# Mutating a helical minibinder against an AraC family regulator

The target was an AraC family transcriptional regulator from Gammaproteobacteria, possibly a single domain of it: MKIYNFFKTVTVLILAVSFNCYSFASETNTSTESSTEIAEQLEQLKSQVLQLNRELFILEEDLLFPASTQIAVFVSVDTGQFFAIDSVEVKINDKDVAGFLYTKRQREALEQGGIQKLYLGNLKIGQYQLTAIFTGVDSEGRMVKRAAEYQFDKDDESLMIELKVVDDTKTYRSQVFVEEWVL

The starting binder had 68 residues: MSLEEKEKDLQKRAADNATDIDALKEIQEEVREVIKDIRENGKKDGEYLFSFMILFQLLMEMIANLEQ

Predicted starting complex, target first:
């Protein structure tokens, strides 16, 4: 059921985007200057659709593996008032599994309570240690690192690890919490 | 409304309003509330949490693309 529901979500979004692209293009004026601007807008929209399709395709390929090995890592931010995130790095058993360098725009989107899919992959049954390291700048302009370590057992169920960046108003510092969800 | 019904409703509304930034932001906030409710209701709805977090990220990307 999980895979089936995901396919339905992908199908609906793709169809809506494709329909809107067609309707948008049909409104074009035949003016040479207007045609150039509309062509550029269409290329931007095509690029957005292709990016969304690539992410959905990657998820579908991961779903071709047995669900028993699946793991996802998400980043969620409550507010970003005490910590401006520049980067994140995730290791599992000391191996780099994911990393990301945030642009100003990506950081600003996350700081409004955003969510980021950082990693989708597979782990065999066993015991693991996740290490997440966030780097950034505190409210006083100082470079800081915030880290979390989390030991977990991967069993035969799909797993989600949530890396929660939360402002602590008592200390005026951001903290990183790790939460595990069985899917 | 059940989580299944909320998922279908929010997915359809996102698709129907894919070029309306204000509508997408409203839908995004509704998805945020569903995620909050799932987190507060124990660990029993992890598969829906995954689905709604994916939808939330897609809404973030749709909104960001429309703002550019």

The site centred on a hydrophobic strand surface formed by target Ala72, Phe74, Ile115, Met160 and Trp181, with Glu162 and Glu179 nearby. Binder helix 3 laid Leu49, Phe50, Met53, Ile54 and Phe56 across it, while helix 2 and the following loop supplied basic side chains. All structures and outcomes here were computed rather than measured, with each mutation judged by how a structure predictor scored the interface.

## 1. p.Phe56Asn

The helix 3 mutation p.Phe56Asn gave a far poorer predicted binder than the starting design. The phenyl ring had rested on target Gly114 and Ile115, whereas the variant could not be placed reliably. Glycine leaves backbone exposed for a flat ring to cover, and a small polar amide was probably a poor substitute.

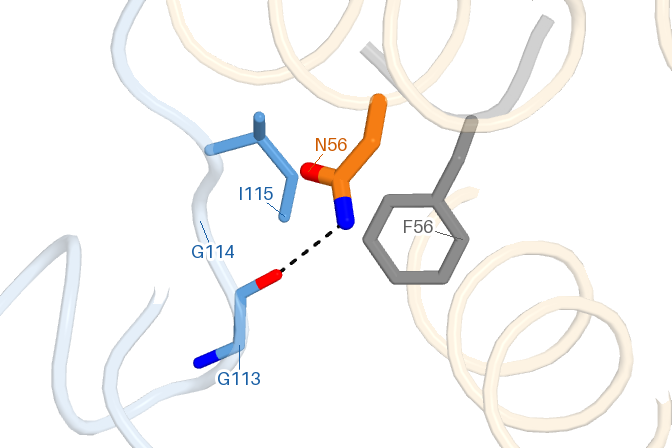
Binder p.Phe56Asn beside target Gly113, Gly114 and Ile115, with the old side chain gray, the new one orange and target residues blue. These views use one predicted model apiece and draw its polar contacts as dashes; the text counts only contacts that most of the models share.

## 2. p.Glu7Leu, p.Lys43Pro and p.Leu58Thr

Combining p.Glu7Leu in helix 1, p.Lys43Pro in a loop and p.Leu58Thr in helix 3 was far inferior by the score. Binder Glu7 had no stable contact, and Leu58 only grazed the target. Lys43, however, had paired with target Glu179, hydrogen-bonded to the Glu180 backbone and leaned on Trp181. Its loss was a plausible cause, but the mutations came together and left no dependable pose to inspect.

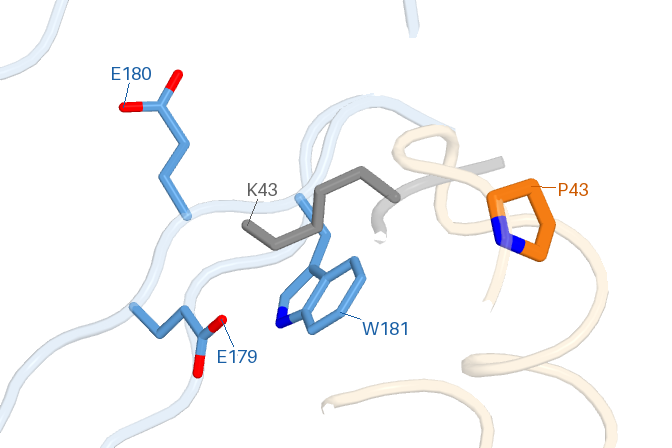
Binder p.Lys43Pro with target Glu179, Glu180 and Trp181.

## 3. p.Lys43Ile

On its own, p.Lys43Ile was predicted to destabilize the complex severely, and no convincing docking emerged. Isoleucine has no amine to offer target Glu179 or the Glu180 backbone, suggesting that the starting design, at least, depended on this polar anchor.

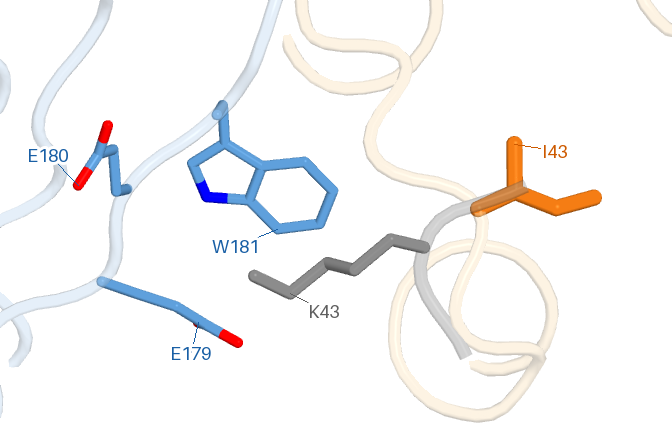
Binder p.Lys43Ile beside target Glu179, Glu180 and Trp181.

## 4. p.Met53Tyr, p.Gln57Tyr and p.Ala64Lys

The helix 3 variant with p.Met53Tyr, p.Gln57Tyr and p.Ala64Lys was a much poorer predicted binder. Binder Met53 had nestled among target Phe74, Ile115, Met160 and Glu162, while binder Gln57 and Ala64 had hydrogen-bonded to target Lys117 and Arg105, respectively. The tyrosines may have crowded the site, or the lysine repelled target Arg105, but the new pose was too uncertain to tell.

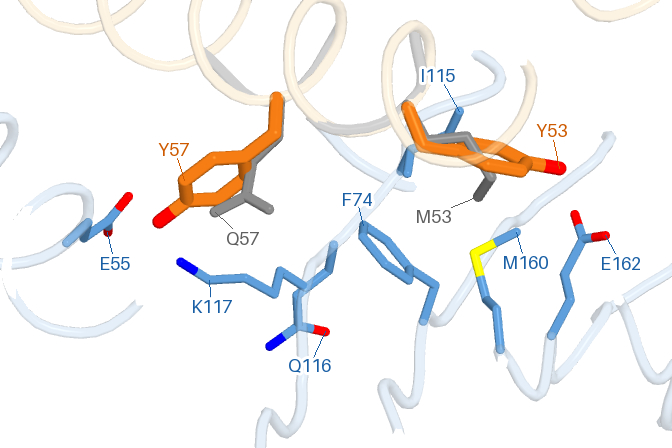
Binder p.Gln57Tyr and p.Met53Tyr, overlaid on the earlier pose, near target Phe74, Ile115, Gln116, Lys117, Met160 and Glu162.

## 5. p.Gln11His

In helix 1, p.Gln11His was inferior by the score. Glutamine had hydrogen-bonded to target Thr9, whereas histidine lay against target Arg54 in a shifted pose. Binder Phe56 gained contact with target Gly113, but binder Lys43 lost its packing against target Glu179, apparently an unfavorable exchange overall.

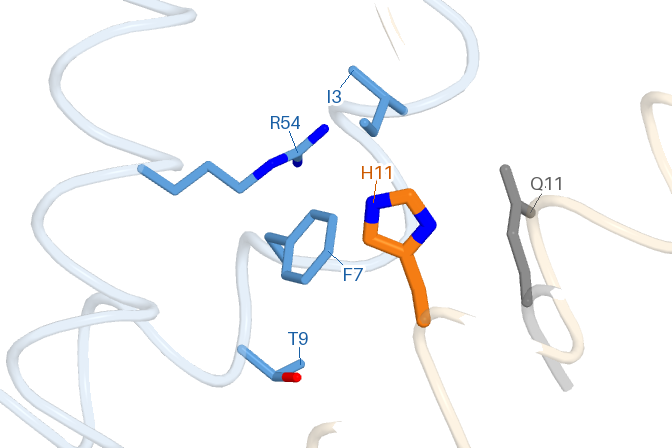
Binder p.Gln11His with target Ile3, Phe7, Thr9 and Arg54.

## 6. p.Phe50Tyr, p.Ser51Gln and p.Leu58Thr

Together, p.Phe50Tyr, p.Ser51Gln and p.Leu58Thr in helix 3 made a better predicted binder, which replaced the start as the running best. Tyr50 kept the ring against target Phe74, Met160 and Leu183 and exchanged Ala72 for Phe7. Gln51 reached target Phe6, where serine had made no lasting contact, and Thr58 remained marginal. Preserving the aromatic core while extending its rim may have helped, though no single mutation could be credited.

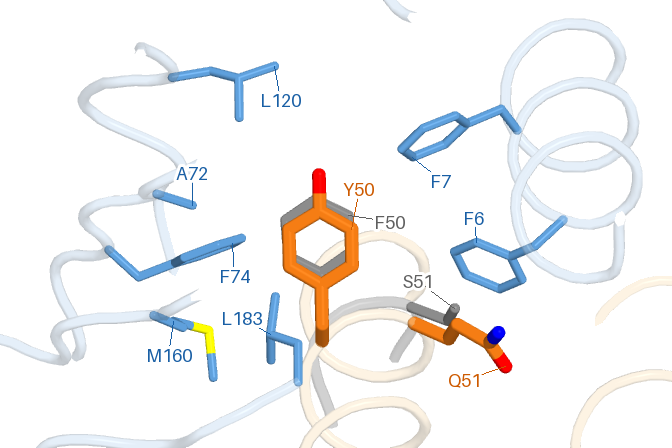
Binder p.Phe50Tyr and p.Ser51Gln among target Phe6, Phe7, Ala72, Phe74, Met160 and Leu183.

## 7. p.Arg39Lys, p.Ile54Met and p.Ala64Leu

Adding p.Arg39Lys in helix 2 with p.Ile54Met and p.Ala64Leu in helix 3 was predicted to stabilize the complex, and all were carried forward. Lys39 preserved the salt bridge to target Glu162 and the contact with Trp181. Met54 stayed on target Phe74 and Lys117 but traded Val10 for Phe57. Binder Ala64 had by now no steady partner, whereas leucine lay against target Arg105 and Ala109, its backbone hydrogen-bonding to the arginine.

The extra nonpolar surface plausibly contributed, although the pose also moved, bringing binder Glu7 and Gln11 to target Arg54.

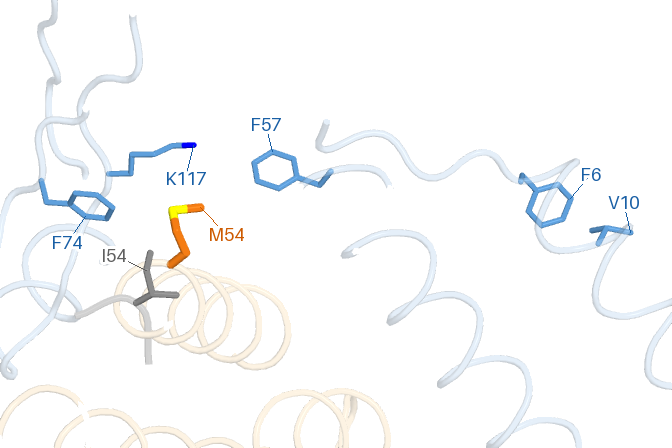
Binder p.Ile54Met with target Phe6, Val10, Phe57, Phe74 and Lys117.

## 8. p.Gln57Ser

The single mutation p.Gln57Ser was superior by the score and joined the running best. Serine retained the hydrogen bond to the target Lys117 backbone and the contact with Gln116, giving up only the packing on Lys117. As the binder shifted, its Met60 reached target Gln116, while helix 1 lost its polar links to target Arg54. A shorter side chain may have let helix 3 settle more comfortably on the strand.

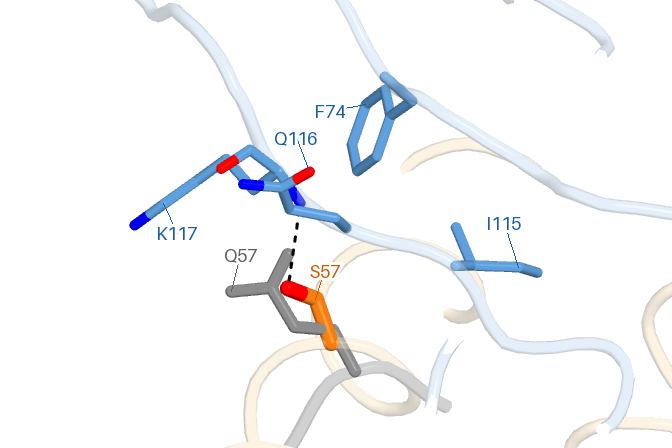
Binder p.Gln57Ser facing target Phe74, Ile115, Gln116 and Lys117.

## 9. p.Lys43His, p.Leu49Ile and p.Met53Ile

A far poorer predicted binder resulted from p.Lys43His, p.Leu49Ile and p.Met53Ile. Histidine lost the lysine's hold on target Glu179 through Trp181. Ile49 still met target Met160 and Trp181, and Ile53 kept its hydrophobic neighbours but no longer reached target Glu162. In the altered pose, binder Ser57 also lost its backbone partner, target Lys117. The missing polar contacts offered a likely explanation, without singling out a mutation.

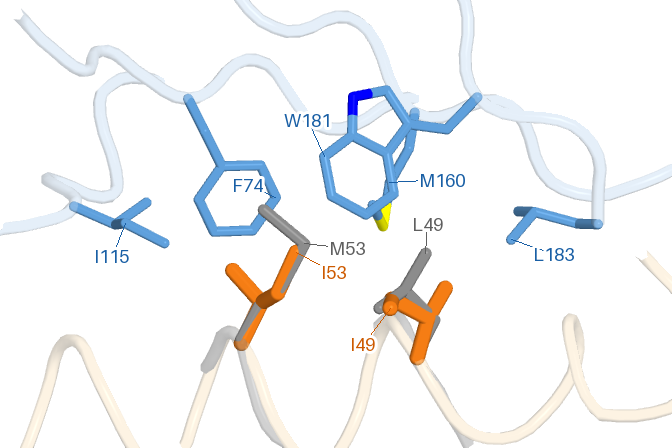
Binder p.Met53Ile and p.Leu49Ile, with the old binder overlaid on the new pose, near target Phe74, Ile115, Met160, Trp181 and Leu183.

## 10. p.Glu47Ile

Early in helix 3, p.Glu47Ile left the score essentially unchanged and was not kept. Both side chains merely brushed target Leu183, so there was presumably little surface for isoleucine to bury.

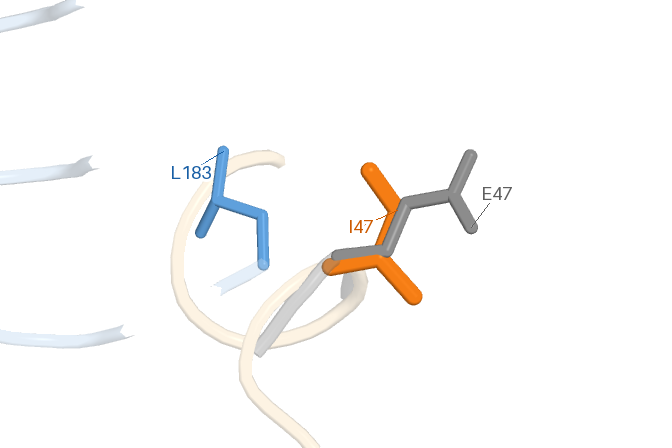
Binder p.Glu47Ile beside target Leu183.

## 11. p.Lys39His, p.Gly46Asp and p.Tyr50Met

The combination of p.Lys39His, p.Gly46Asp and p.Tyr50Met was predicted to destabilize the complex greatly. His39 stayed on target Trp181 but lost the Glu162 salt bridge, as expected of a shorter, mostly neutral residue. Asp46 found no partner where glycine had skimmed target Val182 and Leu183, and Met50 kept the tyrosine's neighbours without its ring. With the pose shifted, binder Lys43 also lost its hydrogen bond to the target Glu180 backbone. Any of these changes could have contributed.

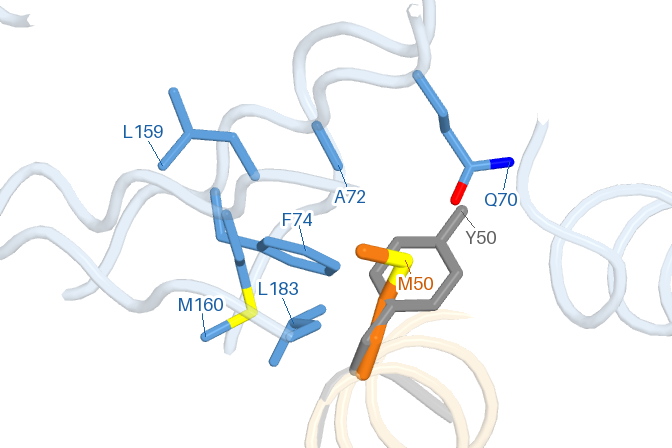
Binder p.Tyr50Met, with the old binder overlaid on the new pose, among target Gln70, Ala72, Phe74, Met160 and Leu183.

## 12. p.Gly42Ala, p.Leu49Phe and p.Glu67Tyr

With p.Gly42Ala in the loop and p.Leu49Phe and p.Glu67Tyr in helix 3, the variant was far inferior by the score. Ala42 lost the glycine's faint contact with target Trp181. Phe49 added target Leu183 to its neighbours, and Tyr67 covered target Arg105 and Ala109, where glutamate had only grazed the arginine. However, the binder moved, its Lys39 leaving target Glu162 and Trp181 and its Lys43 releasing the target Glu180 backbone. Added bulk may have displaced these anchors.

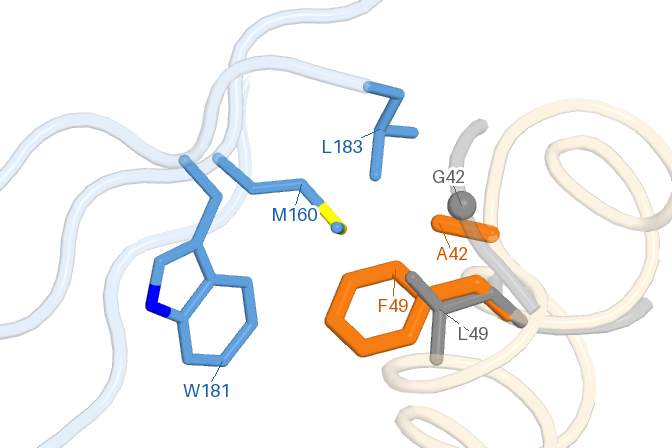
Binder p.Leu49Phe and p.Gly42Ala, with the old binder overlaid on the new pose, near target Met160, Trp181 and Leu183.

## 13. p.Glu67Phe

By itself, p.Glu67Phe produced a much poorer predicted binder. Glutamate had sat loosely by target Arg105, whereas phenylalanine met target Leu42 and Lys46 in a different docking arrangement. An exposed ring at this helix end may have encouraged competing poses while removing a charge complementary to the arginine.

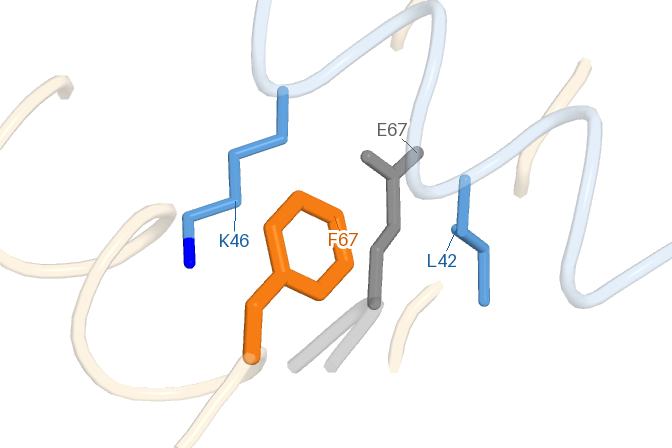
Binder p.Glu67Phe, with the old binder overlaid on the new pose, beside target Leu42 and Lys46.

## 14. p.Arg32Gln, p.Met53Trp and p.Ser57Trp

A large destabilization was predicted for p.Arg32Gln in helix 2 with p.Met53Trp and p.Ser57Trp. The binder docked differently, and Gln32 touched target Leu52 in place of the arginine's hydrogen bond to the Gly113 backbone. Trp53 kept target Phe74 but left Ile115, Met160 and Glu162 for Leu56, Phe57, Glu60 and Lys117. Trp57 lay against target Gln106, Leu110 and Gln116, without the serine's hydrogen bond. The indoles were probably too large for the previous arrangement.

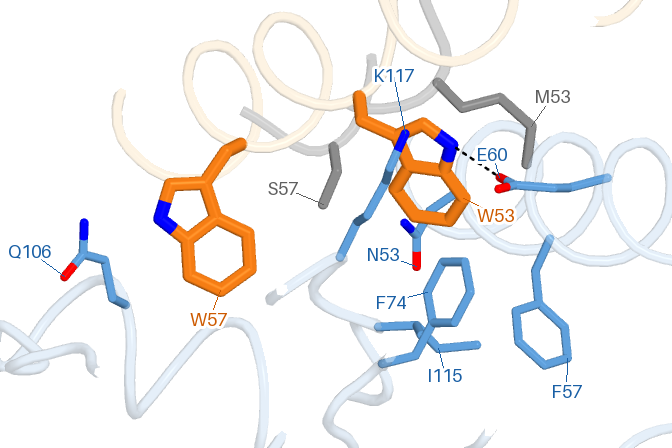
Binder p.Met53Trp and p.Ser57Trp, with the old binder overlaid on the new pose, among target Phe57, Glu60, Phe74, Gln106, Ile115 and Lys117.

## 15. p.Lys43Pro, p.Tyr50Phe and p.Ser57Asp

The variant carrying p.Lys43Pro, p.Tyr50Phe and p.Ser57Asp was about level with the running best by the score and was not retained. Proline abandoned the lysine's contacts, but Phe50 added target Leu120, and Asp57 packed against target Lys117 while keeping the hydrogen bond to its backbone. A shift also joined the backbones of binder Gly46 and target Val182 by a hydrogen bond. Binder Lys43 was thus dispensable in this setting, perhaps because these gains compensated.

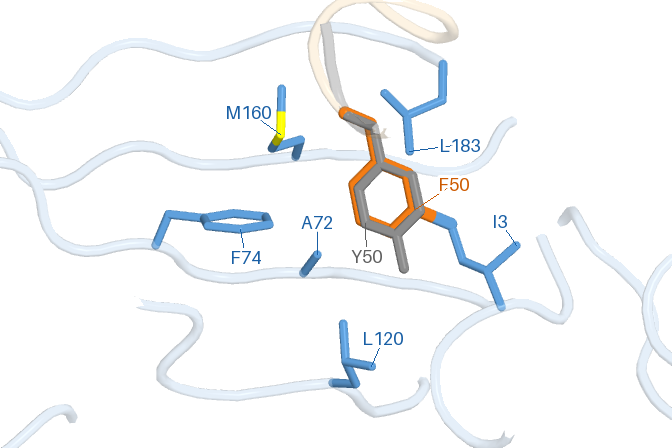
Binder p.Tyr50Phe, with the old binder overlaid on the new pose, among target Ala72, Phe74, Leu120, Met160 and Leu183.

## 16. p.Gly46Thr

Near the start of helix 3, p.Gly46Thr yielded a better predicted binder, which became the running best. Glycine had scarcely reached the target, whereas threonine fitted against target Trp181 and Leu183 and hydrogen-bonded to the Val182 backbone. Its methyl and hydroxyl groups seemed suited to this mixed surface. The pose adjusted too, bringing binder Ala15, Ala18 and Thr19 to target Phe57, Asn53 and Leu50, respectively.

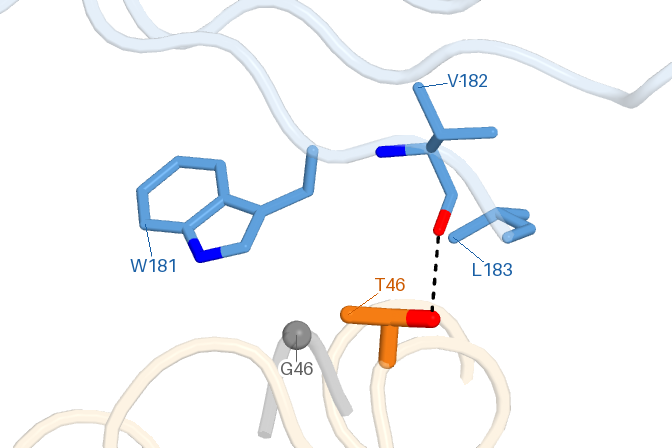
Binder p.Gly46Thr with target Trp181, Val182 and Leu183.

## 17. p.Ala18Arg

In the loop after helix 1, p.Ala18Arg made no appreciable difference to predicted binding and was not kept. The alanine's backbone hydrogen bond to target Asn53 disappeared, and arginine found no stable partner. Binder Ala15 and Thr19 lost their packing, and binder Tyr50 its hydrogen bond to the target Leu63 backbone. The contacts did not explain why this cost so little.

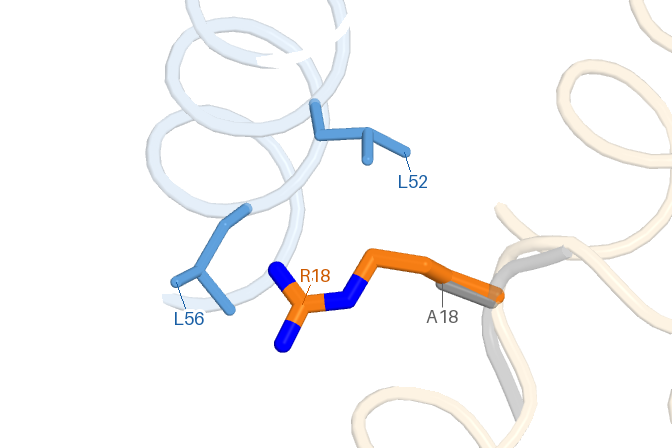
Binder p.Ala18Arg near target Leu52 and Leu56.

## The resulting design

The overall best was variant 16, far superior to the start by the score and with a confidently predicted interface. It carried p.Arg39Lys, p.Gly46Thr, p.Phe50Tyr, p.Ser51Gln, p.Ile54Met, p.Gln57Ser, p.Leu58Thr and p.Ala64Leu.

Its sequence was: MSLEEKEKDLQKRAADNATDIDALKEIQEEVREVIKDIKENGKKDTEYLYQFMMLFSTLMEMILNLEQ

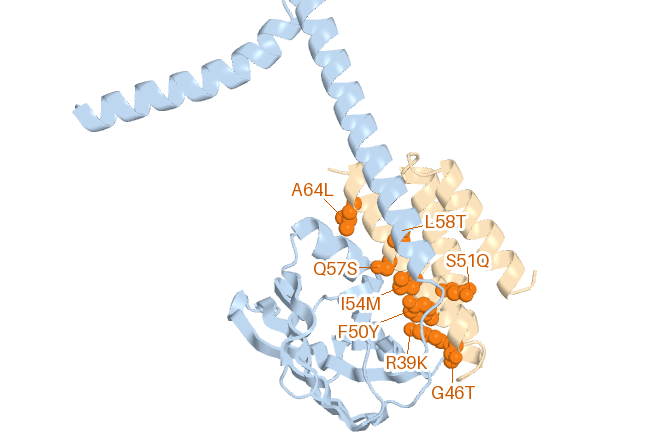
The whole final complex, with the target pale blue, the binder pale orange and side chains that differ from the start as orange spheres.

## What the target wanted from a binder

The predictions favored a largely hydrophobic helix 3 face, with binder Leu49, Tyr50, Met53 and Met54 covering the target surface around Phe74, Met160 and Trp181. A ring at binder position 56 suited target Gly114 and Ile115, and binder Met60 and Leu64 extended the packing to target Ala109. Of these, only Phe56 was tested alone. The clearest individual gains came from small polar residues bonding to target backbone: binder Thr46 to target Val182, and binder Ser57 to target Lys117.

Around this core, the favored designs kept long basic side chains, with binder Arg32 at the target Gly113 backbone and binder Lys39 and Lys43 opposite target Glu162 and Glu179, although one combination tolerated losing Lys43. The predictions disfavored histidine at binder position 11 and aromatics at 67. With less certainty, since those mutations came in groups, they also argued against large rings at 49, 53 and 57 and against giving up the salt bridge at 39.